# Fitting a minibinder to a mixed nonpolar and charged surface

The HTH marR-type domain-containing protein from Actinomycetes presents a largely helical site where leucines and aromatic rings lie among charged side chains. A partner must cover the nonpolar surface while compensating the polar groups it takes out of water.

Target sequence: MDDGLADLLHRVVMLLGENARRRTEDTDGLTYSQIRLLGTLEEIEPATQHRLAQALSVSDPAISRALRPLEADGLVQIAVDPEHARRRLVRLTEVGRKAFHAAGKPLYDEFRAGLIAAGFPYERYLEDTLRLAEILSPDQGTRR

Starting minibinder, 64 residues: MSFFEGLSPEERKYVIKALLINLHMEYLEEQRRRGKISEEEFEREFGFYFFRFIRILERLARRR

Modelled complex:
Amino acid sequence: MDDGLADLLHRVVMLLGENARRRTEDTDGLTYSQIRLLGTLEEIEPATQHRLAQALSVSDPAISRALRPLEADGLVQIAVDPEHARRRLVRLTEVGRKAFHAAGKPLYDEFRAGLIAAGFPYERYLEDTLRLAEILSPDQGTRR
Amino acid sequence: MSFFEGLSPEERKYVIKALLINLHMEYLEEQRRRGKISEEEFEREFGFYFFRFIRILERLARRR
């Protein structure tokens, strides 16, 4: 593998992460923080607020404050755990899941367009990534 | 593969996963353009993969 190509792929991954953070300041719908919370919740639900706070690397009070508008908008549901009366469990609602999924495409379009506008060689990046996937494919080389 | 030099085994796994998810999202857009999946299926699948992609990128950016 060419060292220049490996460096480029690594840089692209890091730039995509930085671009995602920056978009929070320009979003009119769900904020980037809300999208992170809902996506994390989809992976670990049902979850206590404490577990969700740890997964997002924020404090328990910060998660509690972030959940209020989401619950008020019907995107999450918070209920007392019937087995542990002092414990509360958070779940996505179906409305929340659909809203979270629908937010992905516009955000991806903005990130991709921003990279292309900045001169990132996106087409070459995809071609090289596809070749990597083919190299790693278990189907290569043996059909007898 | 010098590309992975300086990354822990855990980081290498996440880098590979992020790249493959990115490729899969481009594939989903092609499938929608070709009419192979519905708009509802596209939004669900794309949303699912996009946010896992972003989460992986954030993890890689925050570790070092």
């Amino acid at each position: 593998m060419d060292d220049g190509l490996a460096d480029l792929l690594h840089r692209v991954v890091m730039l995509l992460g930085e671009n995602a953070r920056r978009r929070t300041e320009d979003t009119d719908g769900l904020t980037y923080s809300q999208i992170r919370l809902l996506g994390t919740l989809e992976e670990i639900e049902p979850a206590t607020q404490h577990r969700l706070a740890q997964a997002l690397s924020v404090s328990d009070p910060a998660i509690s404050r972030a959940l209020r508008p989401l619950e008020a908008d019907g995107l999450v549901q918070i209920a007392v755990d019937p087995e542990h009366a002092r414990r509360r469990l958070v779940r996505l609602t179906e409305v929340g899941r659909k809203a979270f999924h629908a937010a992905g495409k516009p955000l991806y379009d903005e990130f991709r367009a921003g990279l292309i506008a900045a001169g990132f060689p996106y087409e070459r990046y995809l071609e090289d990534t596809l070749r990597l996937a083919e190299i790693l494919s278990p189907d290569q080389g043996t059909r007898r | 593969m010098s590309f992975f030099e300086g990354l822990s085994p855990e980081e290498r796994k996440y880098v590979i996963k992020a790249l493959l998810i990115n490729l899969h999202m481009e594939y989903l857009e092609e499938q929608r353009r070709r009419g192979k999946i519905s708009e509802e299926e596209f939004e669900r699948e794309f949303g699912f993969y996009f946010f896992r992609f972003i989460r992986i990128l954030e993890r890689l950016a925050r570790r070092r």

Every structure and outcome here reflects a computational prediction of the interface, not a laboratory measurement.

The binder's first helix runs past target Tyr108, Tyr122 and Tyr125, and its second past target Phe100, Glu43 and Arg36. Each step applies several swaps to the baseline, the best design so far. Residues belong to the binder unless marked as the target's.

## Step 1: arginine in place of Glu29, glutamate in place of Arg52

Against the starting baseline, this variant's predicted binding is judged far worse. Glu29, on the first helix, originally forms salt bridges with target Lys105 and Arg112, while Arg52, on the second, pairs with target Glu43. The variant cannot be placed reliably, but both reversals probably turn attraction into repulsion. Neither is kept.

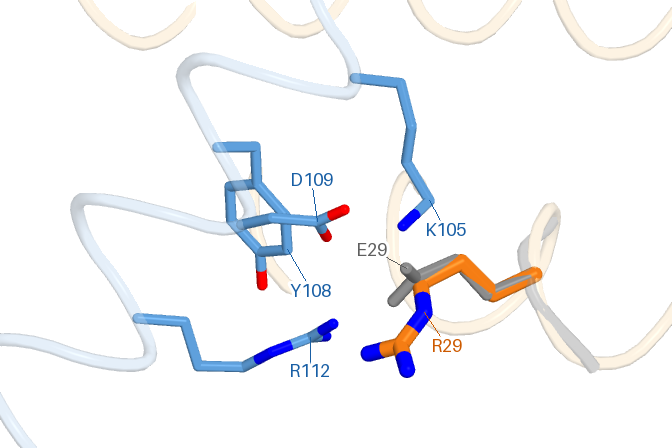
Arginine in place of Glu29, overlaid on the baseline pose near target Lys105 and Arg112, with the old side chain gray, the new orange and target residues blue. In every panel, a dashed line is a polar contact in that particular model; the text goes by what most predictions agree on, which may be fewer bonds.

## Step 2: tyrosine in place of Phe3, glutamine in place of Phe42, leucine in place of Glu58

With these swaps, the modelled interaction is severely undermined, and the baseline stands. Loop residue Phe3 has no steady contact to lose, but Phe42 rests against target Lys105, and Glu58 bonds with target Tyr32 and Arg36. Leucine cannot make those polar bonds, one possible reason that no clear complex emerges.

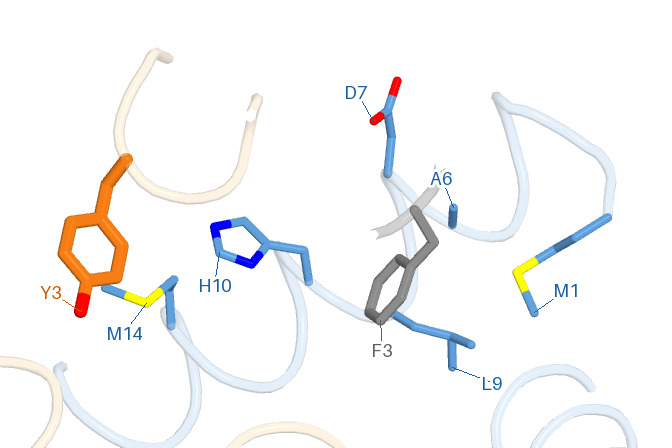
Tyrosine in place of Phe3, overlaid on the baseline pose near target Leu9 and His10.

## Step 3: histidine in place of Leu7, tyrosine in place of Glu26

In this variant, the predicted interaction is greatly weakened, and both swaps are dropped. Leu7 lies in a loop without a lasting target partner, whereas Glu26 hydrogen-bonds to target Tyr108 and Tyr122 and pairs with target Arg112. The new geometry is uncertain, but a bulky neutral ring plausibly disrupts that network.

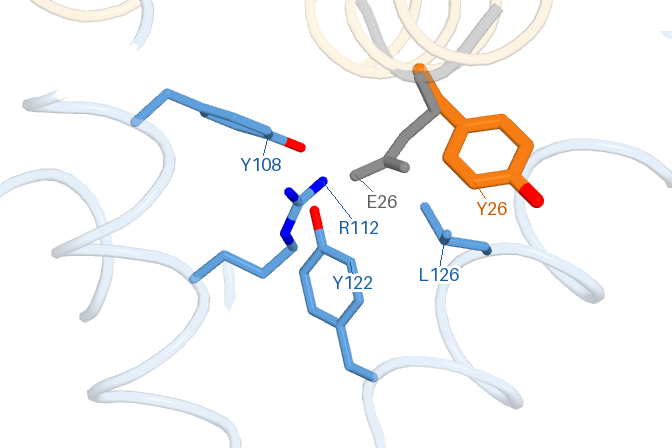
Tyrosine in place of Glu26, overlaid on the baseline pose near target Arg112 and Tyr122.

## Step 4: tryptophan in place of Phe4, methionine in place of Asn22

This variant is expected to bind more tightly than the baseline, and replaces it. Asn22, on the first helix, hydrogen-bonds to target Tyr108, Tyr122 and Tyr125. Met22 gives up those bonds and lies against target Tyr108 and Tyr125, suggesting that a flexible nonpolar chain suits these rings. In the loop, Trp4 reaches target Met1, where Phe4 has no steady contact.

The binder also shifts: Leu19 gains target Leu9 and a backbone hydrogen bond to target Tyr125, while target Tyr108 loses Glu26 and gains Phe53. Neither swap can be credited alone.

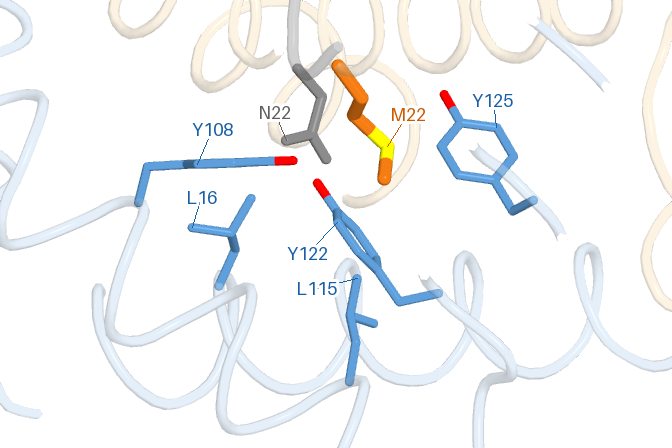
Methionine in place of Asn22, among target Tyr108, Tyr122 and Tyr125.

## Step 5: leucine in place of Val15, tryptophan in place of Glu43

Computed binding is judged far worse than the new baseline's, so both swaps are discarded. Val15 touches target Leu9, and the binder's Glu43 touches target Ala102. Larger side chains may crowd these spots, though there is no dependable structure to show it.

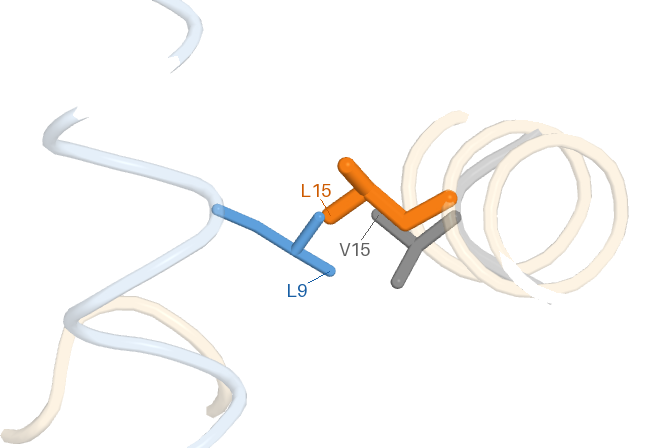
Leucine in place of Val15, overlaid on the baseline pose beside target Leu9.

## Step 6: glutamate in place of Met22, asparagine in place of Glu43, histidine in place of Arg52

These swaps badly undermine the predicted interaction and are not retained. The binder's placement becomes unclear. Glu22 would bring a charge against target Tyr108 and Tyr125, where shedding water may be costly, and His52 probably forfeits the salt bridge to target Glu43. Asn43 also alters the contact with target Ala102.

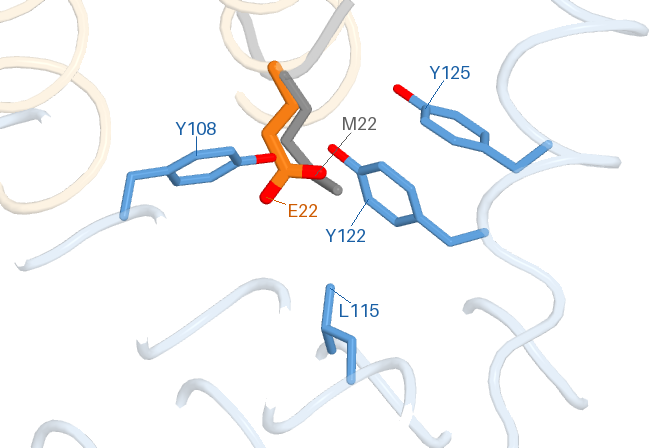
Glutamate in place of Met22, overlaid on the baseline pose near target Tyr108 and Tyr125.

## Step 7: isoleucine in place of Met22, aspartate in place of Arg32, tyrosine in place of Phe50

Here the modelled interaction is much weakened, leaving the baseline unchanged. Phe50, on the second helix, nestles among target Gly104, Leu107, Tyr108 and Phe111, where an added hydroxyl might lack a partner. Branched isoleucine may also fit the target tyrosines less well than methionine. Asp32 should relieve repulsion from target Lys105, but no credible complex results.

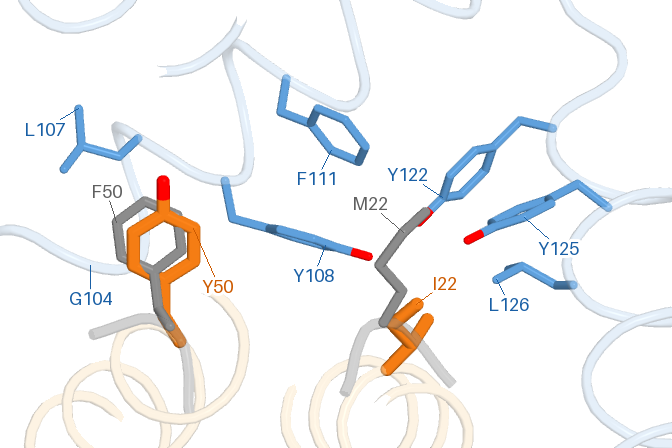
Tyrosine in place of Phe50 and isoleucine in place of Met22, near target Tyr108, Phe111 and Tyr125.

## Step 8: arginine in place of Glu26, valine in place of Phe50, tyrosine in place of Phe53

This variant is expected to bind far less tightly and is set aside. Its arrangement is unresolved, but Arg26 would face target Arg112 with a like charge. Val50 would leave much of a ring's space empty, and Tyr53 adds polarity where Phe53 meets target Tyr108 and Phe111.

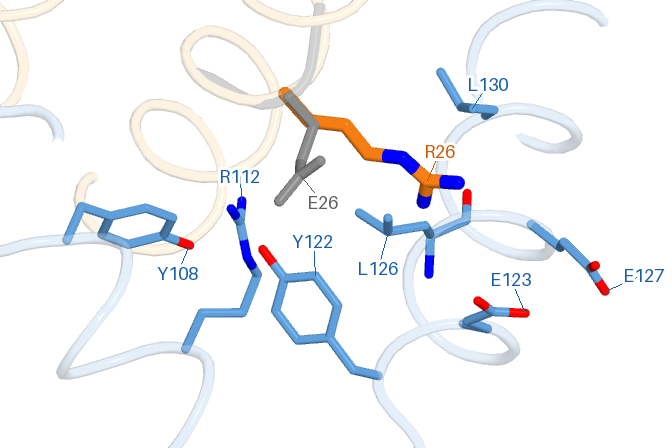
Arginine in place of Glu26, overlaid on the baseline pose near target Arg112 and Tyr122.

## Step 9: tyrosine in place of Glu26, leucine in place of Arg44, phenylalanine in place of Glu58

Predicted binding is judged far worse, and the baseline holds. The swaps remove the carboxylates that pair with target Arg112 and Arg36, along with the arginine lying against target His101. No trustworthy geometry remains, suggesting that hydrophobic bulk does not substitute for these charged side chains.

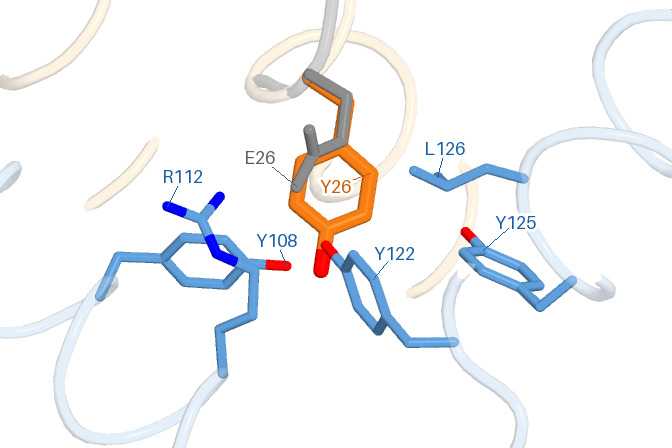
Tyrosine in place of Glu26, overlaid on the baseline pose near target Arg112, Tyr122 and Leu126.

## Step 10: tryptophan in place of Phe3, aspartate in place of Glu29

Owing to these swaps, the modelled interaction is reinforced, and both enter the baseline. Phe3 by now touches target Leu9 and His10, and Trp3 meets both with a broader ring. The shorter Asp29 keeps the salt bridge to target Lys105, but loses its packing there and its bridge to target Arg112.

Elsewhere, Leu20 gains target Ala133 and the binder's Glu43 gains target His101, while Arg52 loses its salt bridge. These mixed changes do not clearly explain the gain.

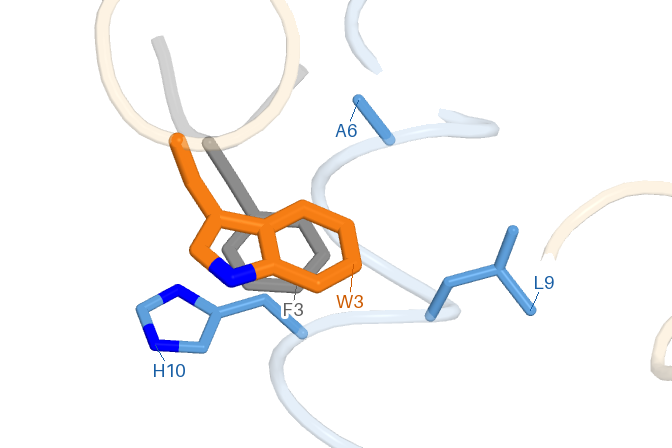
Tryptophan in place of Phe3, beside target Ala6, Leu9 and His10.

## Step 11: phenylalanine in place of Leu23, aspartate in place of Glu26, histidine in place of Phe51

In this variant, the computed interaction is sharply weakened, and nothing carries forward. Leu23 fits against target Thr129 and Leu130, Glu26 reaches target Arg112, and Phe51 covers a patch including target Ile35, Glu43 and Phe100. Without a reliable structure, added bulk, shorter reach and greater polarity are all possible causes.

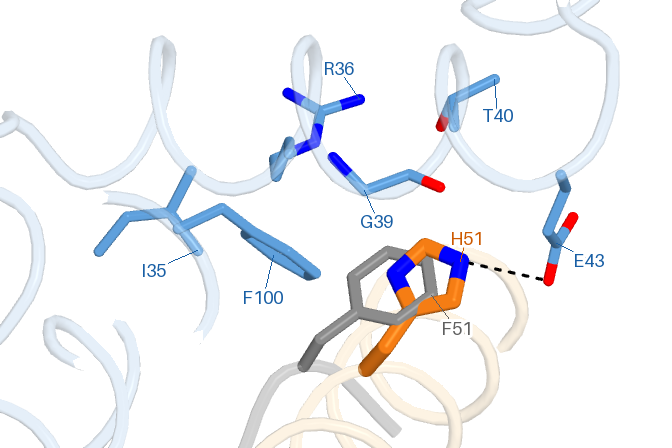
Histidine in place of Phe51, near target Ile35, Glu43 and Phe100.

## Step 12: aspartate in place of Glu26, histidine in place of Phe51

This pair is expected to give far weaker binding and is also dropped. Retaining Leu23 does not restore a well-defined complex, so the loss does not require Phe23. Aspartate may fall short of target Arg112 and Tyr122, or histidine may cover its patch poorly.

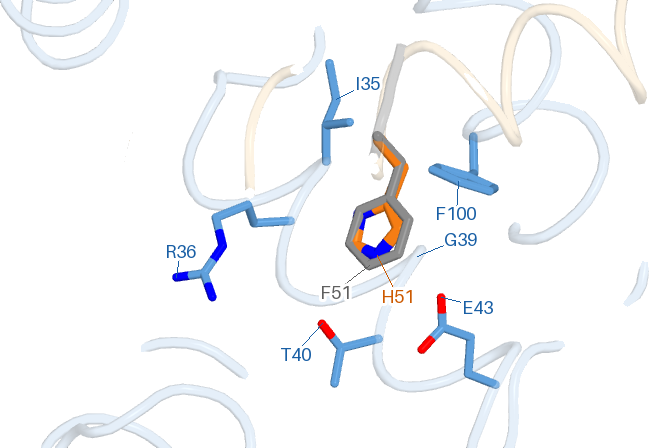
Histidine in place of Phe51, near target Arg36, Gly39 and Thr40.

## Step 13: alanine in place of Gly47, histidine in place of Phe51, leucine in place of Ile54

In this variant, the predicted interaction is strengthened, and all three second-helix swaps join the baseline. Gly47 only grazes target Phe100 and His101, whereas alanine, which also favors helices, settles against both. His51 gives up phenylalanine's contacts with target Arg36 and Thr40 but hydrogen-bonds to target Glu43. Leu54 keeps target Ile35 and Arg36 and adds target Tyr32.

His51 is therefore acceptable in this setting. That casts suspicion on Asp26 in the preceding step, although histidine may instead depend on its new neighbors.

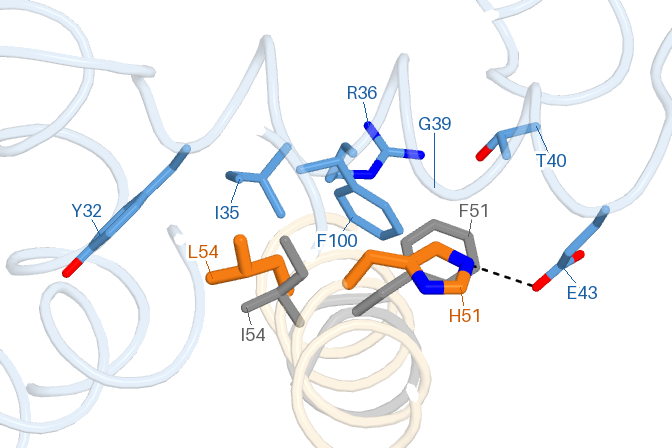
Histidine in place of Phe51 and leucine in place of Ile54, near target Tyr32, Ile35 and Glu43.

## Step 14: asparagine in place of Leu57, tryptophan in place of Glu58

With these swaps, the computed interaction is heavily undermined, and the baseline stays. Leu57 contacts target Leu16 and Phe111; Asn57 loses the latter and hydrogen-bonds to the backbone of target Leu16 and Gly17. Trp58 still lies against target Arg36 but cannot form glutamate's salt bridge. The new bonds apparently fail to repay the lost packing and charge pairing.

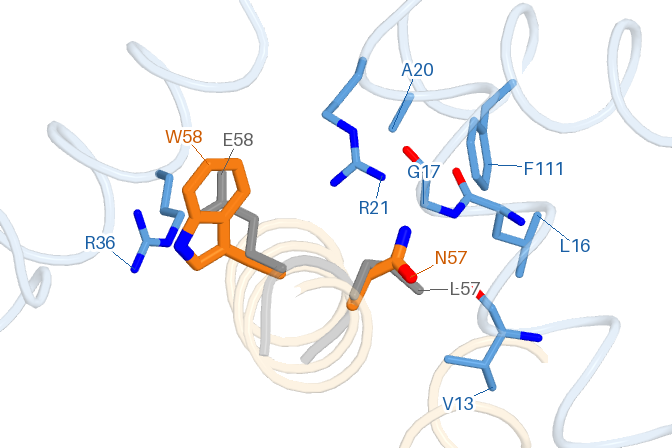
Asparagine in place of Leu57 and tryptophan in place of Glu58, near target Leu16, Gly17 and Arg36.

## Step 15: histidine in place of Trp3, glutamine in place of Met25, leucine in place of Ala47

Here the predicted interaction is greatly weakened, and the swaps are rejected. Trp3 leans on target His10 and Met25 on target Tyr108, so more polar replacements may sacrifice packing. Leucine may overfill alanine's space beside target Phe100 and His101. The variant's position is too uncertain to distinguish these explanations.

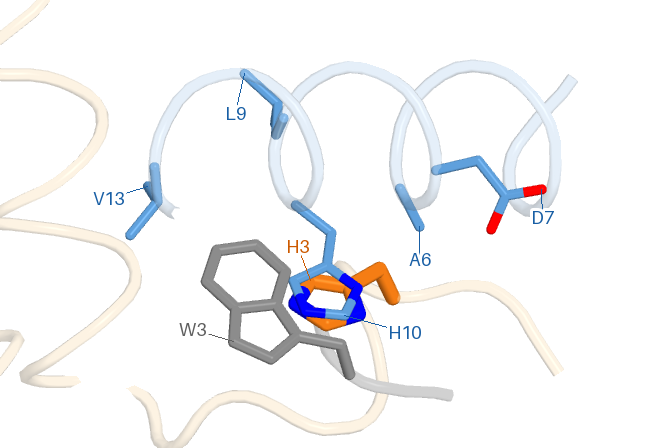
Histidine in place of Trp3, overlaid on the baseline pose near target Leu9 and His10.

## Step 16: tryptophan in place of Leu19, aspartate in place of Phe42

This variant is expected to bind far less tightly than the baseline, which is retained. Leu19 sits against target Leu9 and Tyr125, where tryptophan may be too large. Asp42 could attract target Lys105 but removes the ring resting against it. No convincing complex is available to test either idea.

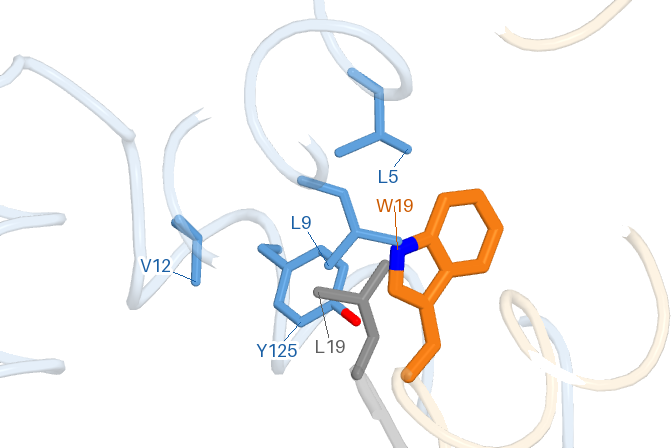
Tryptophan in place of Leu19, near target Leu9 and Tyr125.

## What the site asks of a binder

The best design comes from step 13 and carries Trp3, Trp4, Met22, Asp29, Ala47, His51 and Leu54. Its predicted binding is far better than the starting design's, with a confidently modelled interface.

Final sequence: MSWWEGLSPEERKYVIKALLIMLHMEYLDEQRRRGKISEEEFEREFAFYFHRFLRILERLARRR

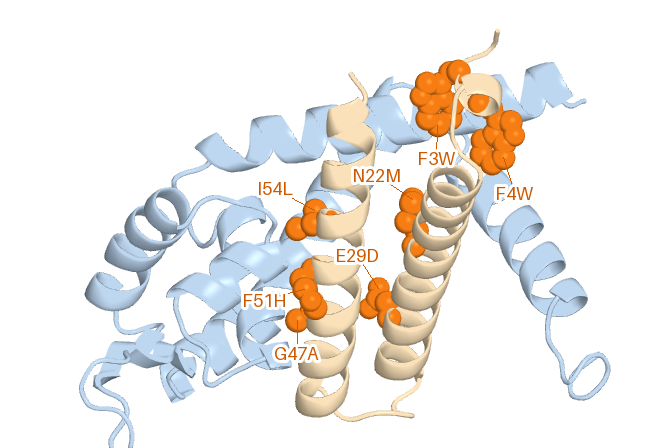
The final complex, with the target pale blue, the binder pale orange and side chains that differ from the start as orange spheres.

The predictions favor a nonpolar core: Leu19 and Met22 against target Tyr125, Phe46, Phe50 and Phe53 around target Tyr108, Leu54 at target Ile35, and Leu57 at target Leu16. They also favor loop tryptophans at positions 3 and 4, and a small Ala47 together with a hydrogen-bonding His51.

Around that core, they favor complementary charges: Glu26 for target Arg112, an acid at 29 for target Lys105, Glu58 for target Arg36, and Arg52 and Arg55 for target Glu43. Because the swaps come in groups, individual preferences remain inferences. Still, the predictions argue against replacing Glu26 or Glu58, reversing paired charges, making the core more polar, or adding bulk at Val15, Leu19 or Ala47.